The target is a GDSL-type esterase/lipase family protein from Enterobacteriaceae.

Target sequence: MKWIAKFTGISALIIVAAIYGYSVGKYEIFPYSVMYDLKKKISPSDGKIKRNPIYENKSSLYDTFTSKNDIVMFGDSYMEYGNWGDIFNMEISNRGIAGDDTLGMLARIDQAWKPNPKKVFIMAGINDIDKNIPSSVTIKNINDIALMLNQRGIEVYVNSVVYSGESQKKRNKYVTEINTKLKELSKHSGFTYINLNDVLAPSGVMLKSYSSDDTHLNSEGYKVWRDKLEPYMH

Starting minibinder: LSEGYTVGQAIEHAELTLEIYMRLAKKNSKKVFEKFLNSFVEEYSSFGDPEILEKVEEVKEALEAYLAELFGN

Predicted starting complex, target first:
Amino acid sequence: MKWIAKFTGISALIIVAAIYGYSVGKYEIFPYSVMYDLKKKISPSDGKIKRNPIYENKSSLYDTFTSKNDIVMFGDSYMEYGNWGDIFNMEISNRGIAGDDTLGMLARIDQAWKPNPKKVFIMAGINDIDKNIPSSVTIKNINDIALMLNQRGIEVYVNSVVYSGESQKKRNKYVTEINTKLKELSKHSGFTYINLNDVLAPSGVMLKSYSSDDTHLNSEGYKVWRDKLEPYMH
Amino acid sequence: LSEGYTVGQAIEHAELTLEIYMRLAKKNSKKVFEKFLNSFVEEYSSFGDPEILEKVEEVKEALEAYLAELFGN
Repeated sequence: MKWIAKFTGISALIIVAAIYGYSVGKYEIFPYSVMYDLKKKISPSDGKIKRNPIYENKSSLYDTFTSKNDIVMFGDSYMEYGNWGDIFNMEISNRGIAGDDTLGMLARIDQAWKPNPKKVFIMAGINDIDKNIPSSVTIKNINDIALMLNQRGIEVYVNSVVYSGESQKKRNKYVTEINTKLKELSKHSGFTYINLNDVLAPSGVMLKSYSSDDTHLNSEGYKVWRDKLEPYMH
Repeated sequence: LSEGYTVGQAIEHAELTLEIYMRLAKKNSKKVFEKFLNSFVEEYSSFGDPEILEKVEEVKEALEAYLAELFGN
């Protein structure tokens, strides 16, 4: 049996990884195929999920066109669908993408800091639930996002995941899991937790008055959100 | 492993996390990335699945090698 062959192979892998990592860091080029091909040989054959066209198109717009603004709204459809400039009568950078999950947000986190903001507001997690991503993974990704933004001197605000209405209430067990941990983390982490559900869903199910599809907010829901955010909007 | 979360999904998410961390590494401090790596290892190892554990070791080794080269140790 040849330990030396295994040890030599591992050393070669480390050297190759170092070379590609340097190129990625210096030129901001995605990792080269050599390392990717090695992973494919040992990965399960589970089908890969492609990013949807909405993510790709919105992400490319955010990468290409950037204004400097003090406030960024970063998240999924809840953030994308807010007409934040009109809601607050302010210039606000929207970085929401409908259907995005916390891993997809982590992948594009530089879109949240490119406007050079003082404050970033985050809303994420409902699509993670729909994709059966464990609550602990979702919470880890949100905390990673907050730490990266804090490291750049940005104040971070994390909104509670909104409870869904009656037809979607199966999500709400996982909404509770996520929000309980986010609130606890905010005591020791670099973000402020903002609870929307004390008004939107006082019984743990979103009230019919705030949504027509038991998921997305109507104007009355965004008024609640506006009022909750107002203390932080200076 | 969890309700509807498959071993294949976990492995795909681990691989994507490696690619994301490598792209972002120079934009963060070494200490912050060591926290990310440690929390990644803890979380994905907690599933207790042998295939996921093997993938976690691959990601950990690849990222440690990259971080050592990028940060000079």

Every structure and every effect on binding described here is a computed prediction, not a measurement.

The first variant changes binder Arg23 to Trp. The arginine sits in helix 1 and hydrogen bonds to the backbone of target Ala107. In the computation, this edit is predicted to weaken binding greatly relative to the start, which remains the running best. The variant has no reliable placement on the target. A bulky, rigid indole probably cannot reach the backbone as the long, flexible arginine does.

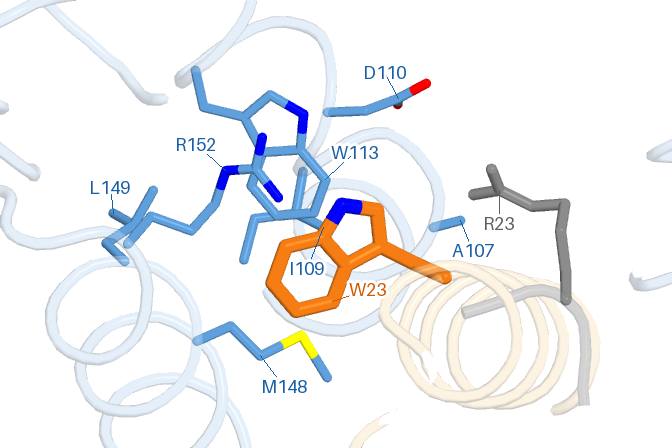
Binder Arg23 to Trp, overlaid on the earlier pose near target Ala107, Asp110 and Trp113, with the old side chain gray, the new one orange and target residues blue. Here and below, any dashes link polar atoms that lie close in one sampled model; the discussion ignores those that don't recur across predictions.

The next variant pairs binder Glu12 to Phe in helix 1 with Lys55 to Leu in helix 3. Glu12 only grazes target Ile49, and Lys55 has no lasting target contact. Modeled together, the edits appear to impair binding severely. No dependable complex emerges, and the sparse original contacts do not explain the loss or show which edit causes it.

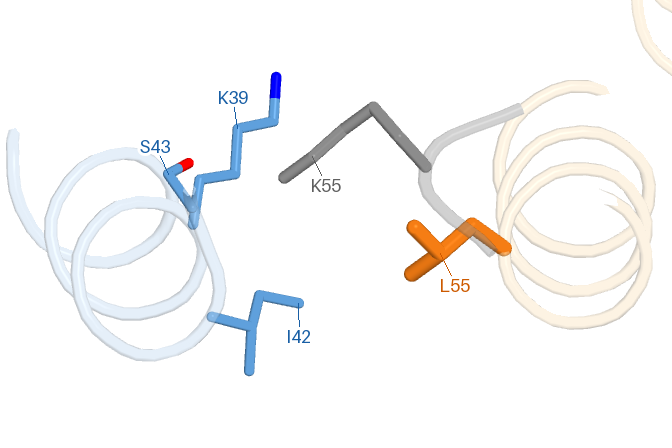
Binder Lys55 to Leu, overlaid on the earlier pose near target Lys39, Ile42 and Ser43.

Binder Ile20 to Leu comes with Glu58 to Leu. Ile20, in helix 1, rests against target Leu103, Leu106 and Ala107, while Glu58, in helix 3, makes no consistent contact. With this pair, binding drops sharply, per the model, and the bound arrangement is uncertain. Leucine branches differently from isoleucine and may fit this nonpolar patch poorly, though the second edit could also contribute.

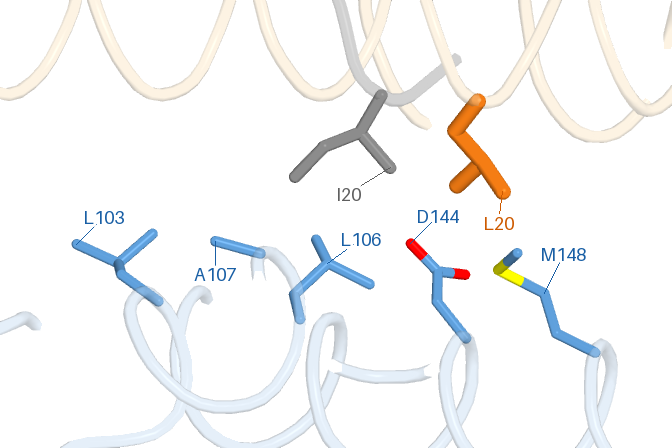
Binder Ile20 to Leu, with target Leu103, Leu106, Ala107, Asp144 and Met148.

Binder Ile20 to Ala alters the same contact with target Leu103, Leu106 and Ala107, this time alone. The predicted outcome is a strongly destabilized complex, with no trustworthy pose. A single methyl group is likely too small to cover the hydrophobic surface that isoleucine buries.

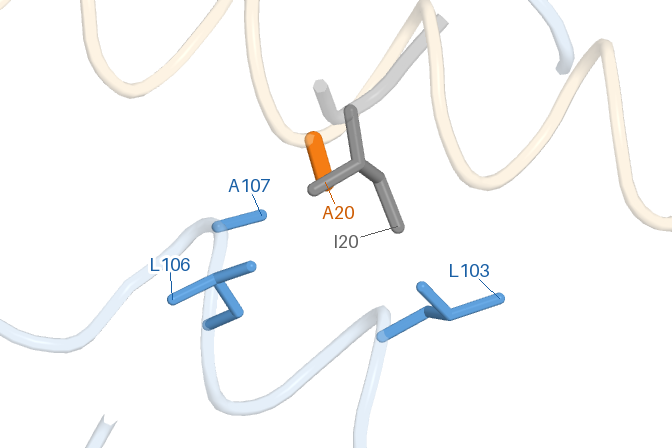
Binder Ile20 to Ala, with target Leu103, Leu106 and Ala107.

Binder Tyr5 to Ser falls in the loop before helix 1, where the tyrosine lies against target Asn132, Ile133 and Pro134. For binding, the edit is computed to be highly unfavorable, and the binder no longer has a clear position. Serine keeps a hydroxyl but gives up the ring, which suggests that this target loop needs a broad surface to pack against.

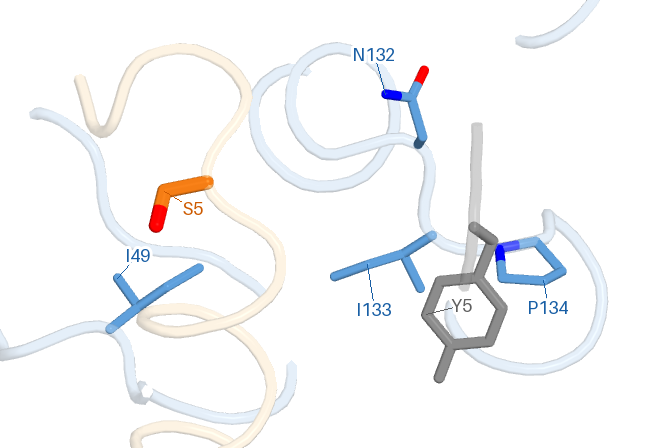
Binder Tyr5 to Ser, overlaid on the earlier pose near target Asn132, Ile133 and Pro134.

Binder Phe36 to Ala changes a helix 2 residue that contacts target Asp144, Leu147 and Met148. The edit is predicted to strengthen binding greatly, and this variant becomes the running best. Ala36 only brushes target Lys140, Asp144 and Met148, but the binder shifts. Its Glu3 now meets target Tyr174, and its Asn28 packs against target Met148 and hydrogen bonds to target Gln151. The phenyl ring may have been a wedge, whose removal lets the rest of the interface seat better.

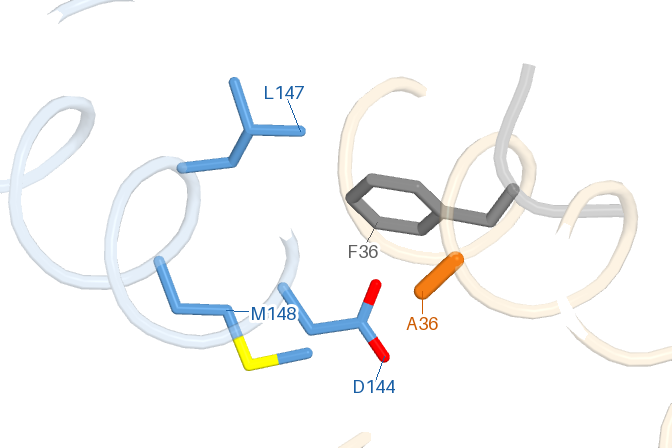
Binder Phe36 to Ala, with target Asp144, Leu147 and Met148.

With Ala36 carried forward, the next edit is binder Met22 to Tyr, at a helix 1 position with no persistent target contact. As modeled, it appears to impair binding severely, leaving no well-defined complex. The contacts offer no explanation, although a stiff ring may need room that a flexible methionine does not.

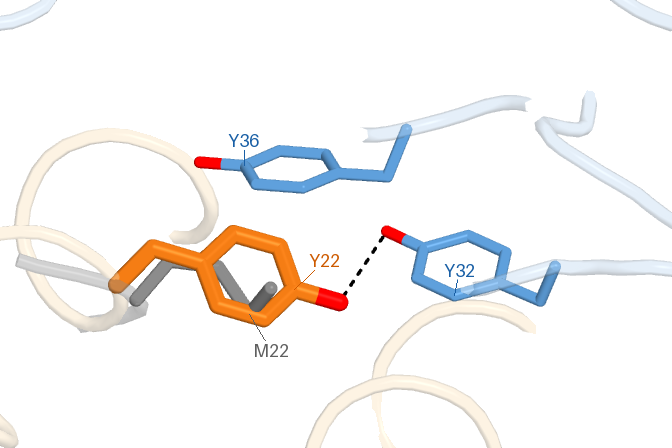
Binder Met22 to Tyr, with target Tyr32 and Tyr36.

Binder Ile20 to Val is combined with Leu37 to Met. In the running best, Ile20 touches target Ile49, Leu103, Leu106 and Ala107, and Leu37 in helix 2 has no regular partner on the target. Binding falls steeply, per the model. Val20 keeps the other contacts but loses target Leu103, and Met37 still does not engage. Binder Ser39 gains target Lys140, while binder Glu3 leaves target Tyr174. Together with the leucine and alanine variants, this suggests that the patch needs both the size and the shape of isoleucine, though only alanine is tested alone.

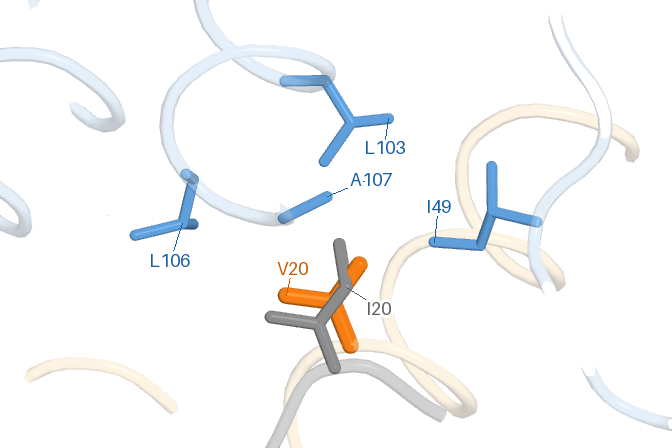
Binder Ile20 to Val, with target Ile49, Leu103, Leu106 and Ala107.

Another variant joins binder Glu19 to Gln with Phe47 to Gln. Glu19 in helix 1 leans on target Tyr36, and Phe47 in helix 2 covers target Pro134 and Val137. The computed outcome is a much less stable complex. Gln19 loses its contact, Gln47 only skims Pro134 and Val137, and the binder moves. Its Ser2 picks up target Pro134, but its Glu3 leaves target Tyr174. Hydrogen bonds from binder Gln9 to the target Lys131 backbone and from binder Asn28 to target Gln151 also go. A polar amide on a nonpolar patch is a plausible cause, but the two edits cannot be separated.

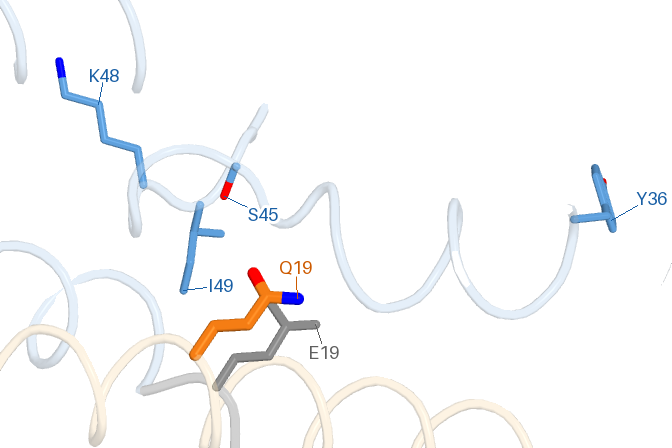
Binder Glu19 to Gln, with target Tyr36, Ser45, Lys48 and Ile49.

Binder His13 to Phe and Lys27 to Glu both lie in helix 1. His13 contacts target Leu103 and Ile133. Lys27 forms a salt bridge with target Asp110, lies against target Trp113 and has a backbone hydrogen bond with target Arg152. The pair is predicted to be very unfavorable for binding, and no reliable pose results. Reversing the charge beside Asp110 could turn attraction into repulsion, though that effect is not isolated here.

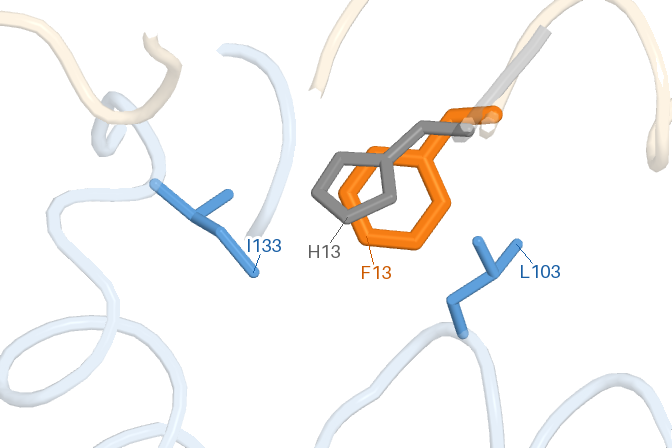
Binder His13 to Phe, overlaid on the earlier pose near target Leu103 and Ile133.

Binder His13 to Leu comes with Arg23 to Asn. His13 touches target Leu103 and Ile133, while Arg23 bonds to the target Ala107 backbone and forms a salt bridge with target Asp110. The computation predicts far weaker binding and cannot place the binder with any certainty. Short, neutral asparagine probably cannot replace either arginine interaction, but the histidine edit may matter as much.

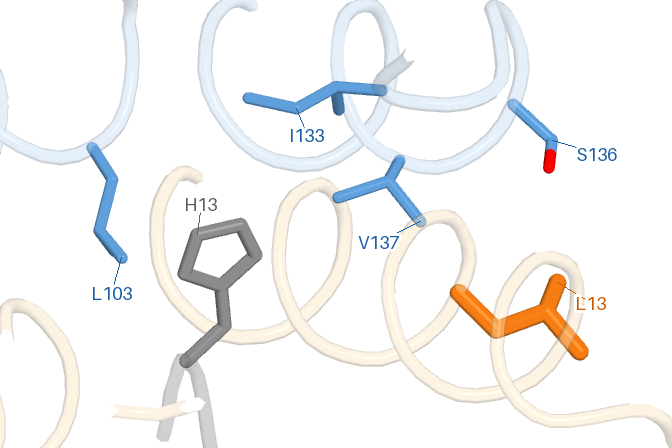
Binder His13 to Leu, overlaid on the earlier pose near target Leu103, Ile133, Ser136 and Val137.

Binder His13 to Phe is next made alone, at the contact with target Leu103 and Ile133. Modeled this way, it appears to impair binding heavily, with no settled pose. The edit is therefore damaging even with binder Lys27 intact. Despite the nonpolar neighbors, the site may depend on the smaller ring or the polar nitrogens of histidine.

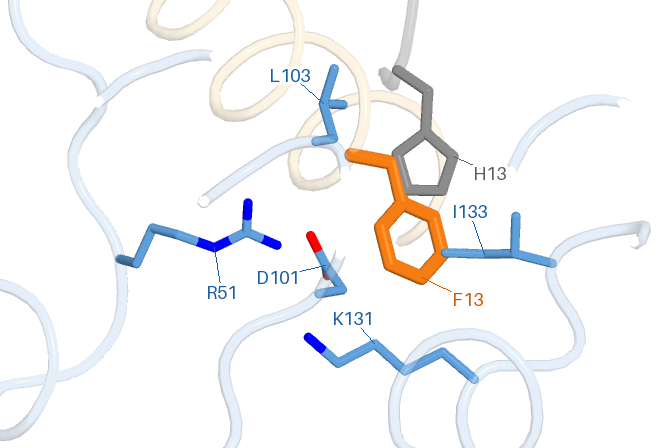
Binder His13 to Phe, overlaid on the earlier pose near target Arg51, Asp101, Leu103, Lys131 and Ile133.

Binder His13 to Glu puts an acidic side chain at that same contact with target Leu103 and Ile133. Binding drops a long way, per the model, and the complex is poorly defined. Burying a carboxylate between hydrophobic residues is likely costly. Histidine may suit the site because it is compact and polar yet can stay uncharged.

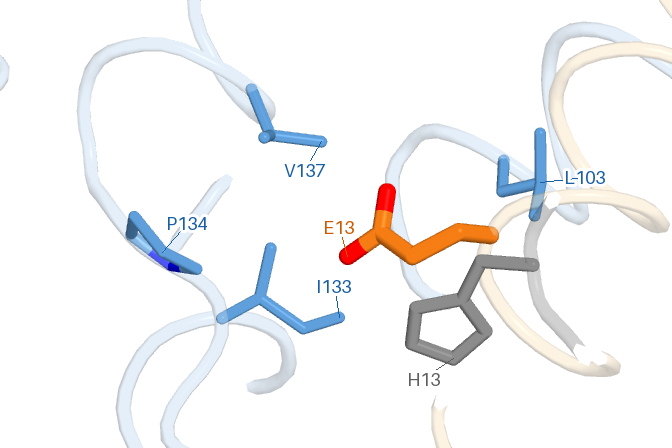
Binder His13 to Glu, overlaid on the earlier pose near target Leu103, Ile133, Pro134 and Val137.

Binder Glu43 to Val changes a helix 2 residue that touches and hydrogen bonds to target Ser136. The predicted outcome is a more stable complex, and the variant becomes the running best. Val43 gives up the hydrogen bond but packs against target Ser136, Val137 and Lys140. Binder Tyr21 gains packing with target Asp144 and Met148, and binder Phe33 also reaches Met148. Nonpolar contact with Val137 and the lysine's carbon chain seems to be worth more than the lost bond.

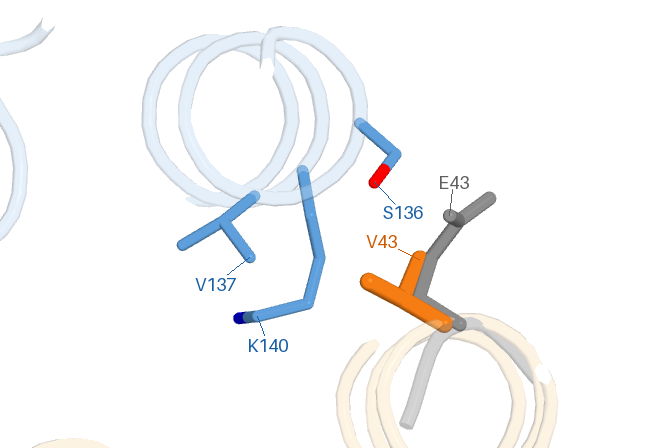
Binder Glu43 to Val, with target Ser136, Val137 and Lys140.

With Ala36 and Val43 in place, binder Glu12 to Asn alters a helix 1 residue that has no sustained target contact in this design. The computed effect on binding is about nil, so the running best stays. Asn12 makes no lasting contact either, which suggests that the negative charge here is dispensable.

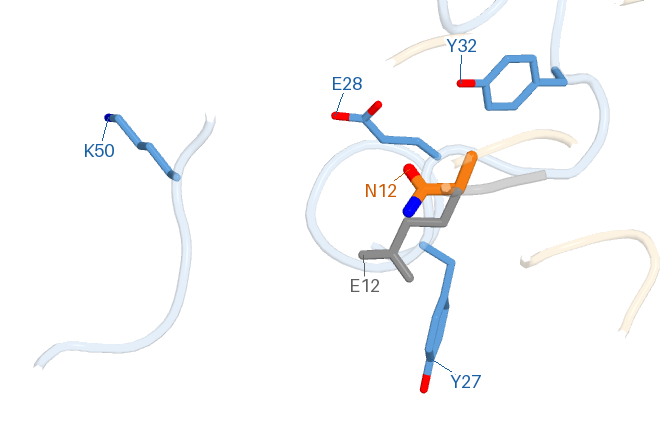
Binder Glu12 to Asn, with target Tyr27, Glu28, Tyr32 and Lys50.

Binder Tyr5 to Thr returns to the loop residue lying on target Asn132, Ile133 and Pro134. The edit is predicted to weaken binding greatly. Thr5 hydrogen bonds to the Asn132 backbone and still touches Pro134, but loses Ile133. Binder Arg23 gains a hydrogen bond to the target Gly47 backbone, and binder Leu24 and Ser39 reach target Leu106 and Lys140, respectively. Meanwhile binder Gln9 loses its bond to target Lys131, and binder Tyr21 its packing with target Asp144 and Met148. As with serine, a small hydroxyl side chain seems unable to stand in for the ring.

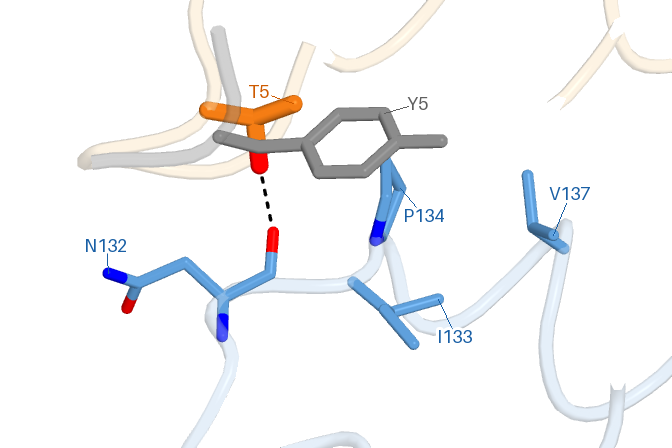
Binder Tyr5 to Thr, with target Asn132, Ile133, Pro134 and Val137.

Binder Leu16 to Glu is paired with Ser29 to Pro. Leu16 in helix 1 sits against target Ile49 and Leu103, while Ser29, in the following loop, makes backbone and side-chain hydrogen bonds with target Gln151. In the model, the pair appears to impair binding severely, and no credible pose remains. Either edit could be responsible: glutamate brings charge to a hydrophobic patch, and proline has neither a backbone NH nor a hydroxyl.

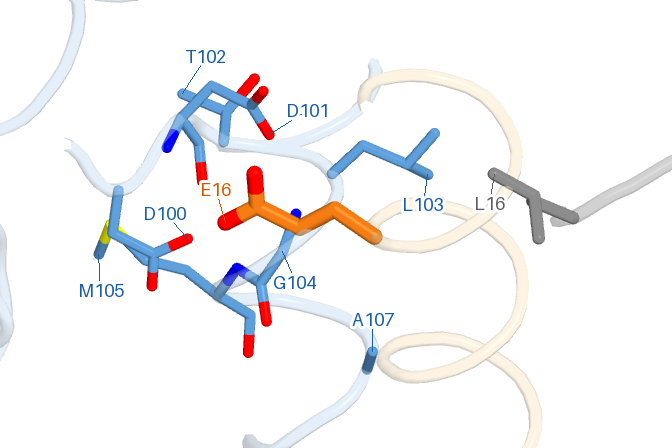
Binder Leu16 to Glu, overlaid on the earlier pose near target Asp100, Asp101, Leu103 and Ala107.

Binder Glu3 to Asp comes with Phe33 to Met. Glu3, in the opening loop, touches target Tyr174, and Phe33, in helix 2, touches target Met148. Binding rises, per the model, and both edits enter the running best. Asp3 keeps the packing with Tyr174 and adds a hydrogen bond to it, while Met33 only grazes Met148. Binder Glu15 gains a backbone hydrogen bond with target Tyr36, and binder Tyr21 loses contact with target Met148. The shorter acid may line up better with Tyr174, but neither edit can be credited alone.

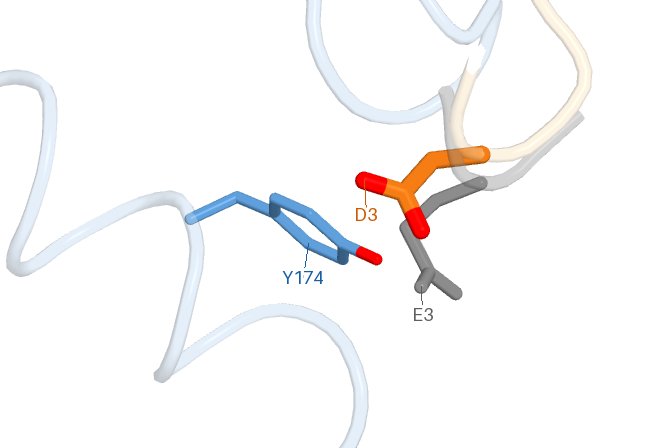
Binder Glu3 to Asp, with target Tyr174.

The best design overall carries Glu3 to Asp, Phe33 to Met, Phe36 to Ala and Glu43 to Val. It is predicted to bind far better than the start, with a confidently modeled interface.

Final sequence: LSDGYTVGQAIEHAELTLEIYMRLAKKNSKKVMEKALNSFVEVYSSFGDPEILEKVEEVKEALEAYLAELFGN

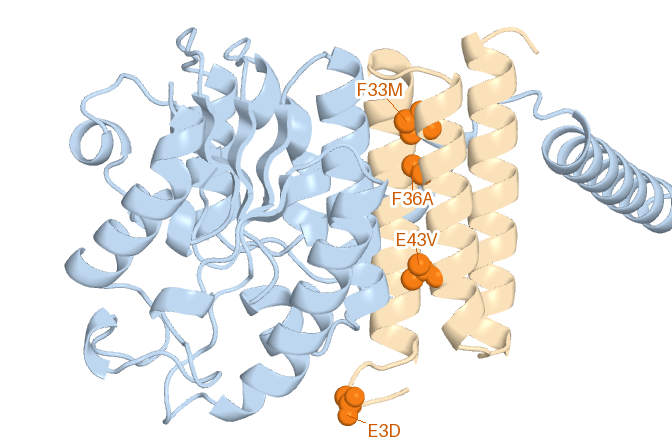
The whole final complex, with the target pale blue, the binder pale orange and the side chains that differ from the start as orange spheres.

The predictions favor a binder whose helix 1 fits closely over target Leu103, Leu106 and Ala107, with isoleucine at position 20, histidine at 13 and probably a nonpolar residue such as leucine at 16. Further along, long, positive side chains at binder positions 23 and 27 pair with target Asp110, and binder Asn28 and Ser29 hydrogen bond to target Gln151. Around target Pro134, the predictions favor aromatic rings at binder positions 5 and 47, with firmer evidence for Tyr5.

On binder helix 2, they favor a small residue at 36 and a compact nonpolar one at 43. Binder Asp3 and Met33 are supported only as a pair, and position 12 tolerates asparagine. They argue against shrinking binder Tyr5 or Ile20, replacing His13, and placing bulky rings at 22, 23 or 36. Less directly, they also disfavor acidic side chains facing target Leu103 or Asp110, and proline in the binder loop that meets target Gln151.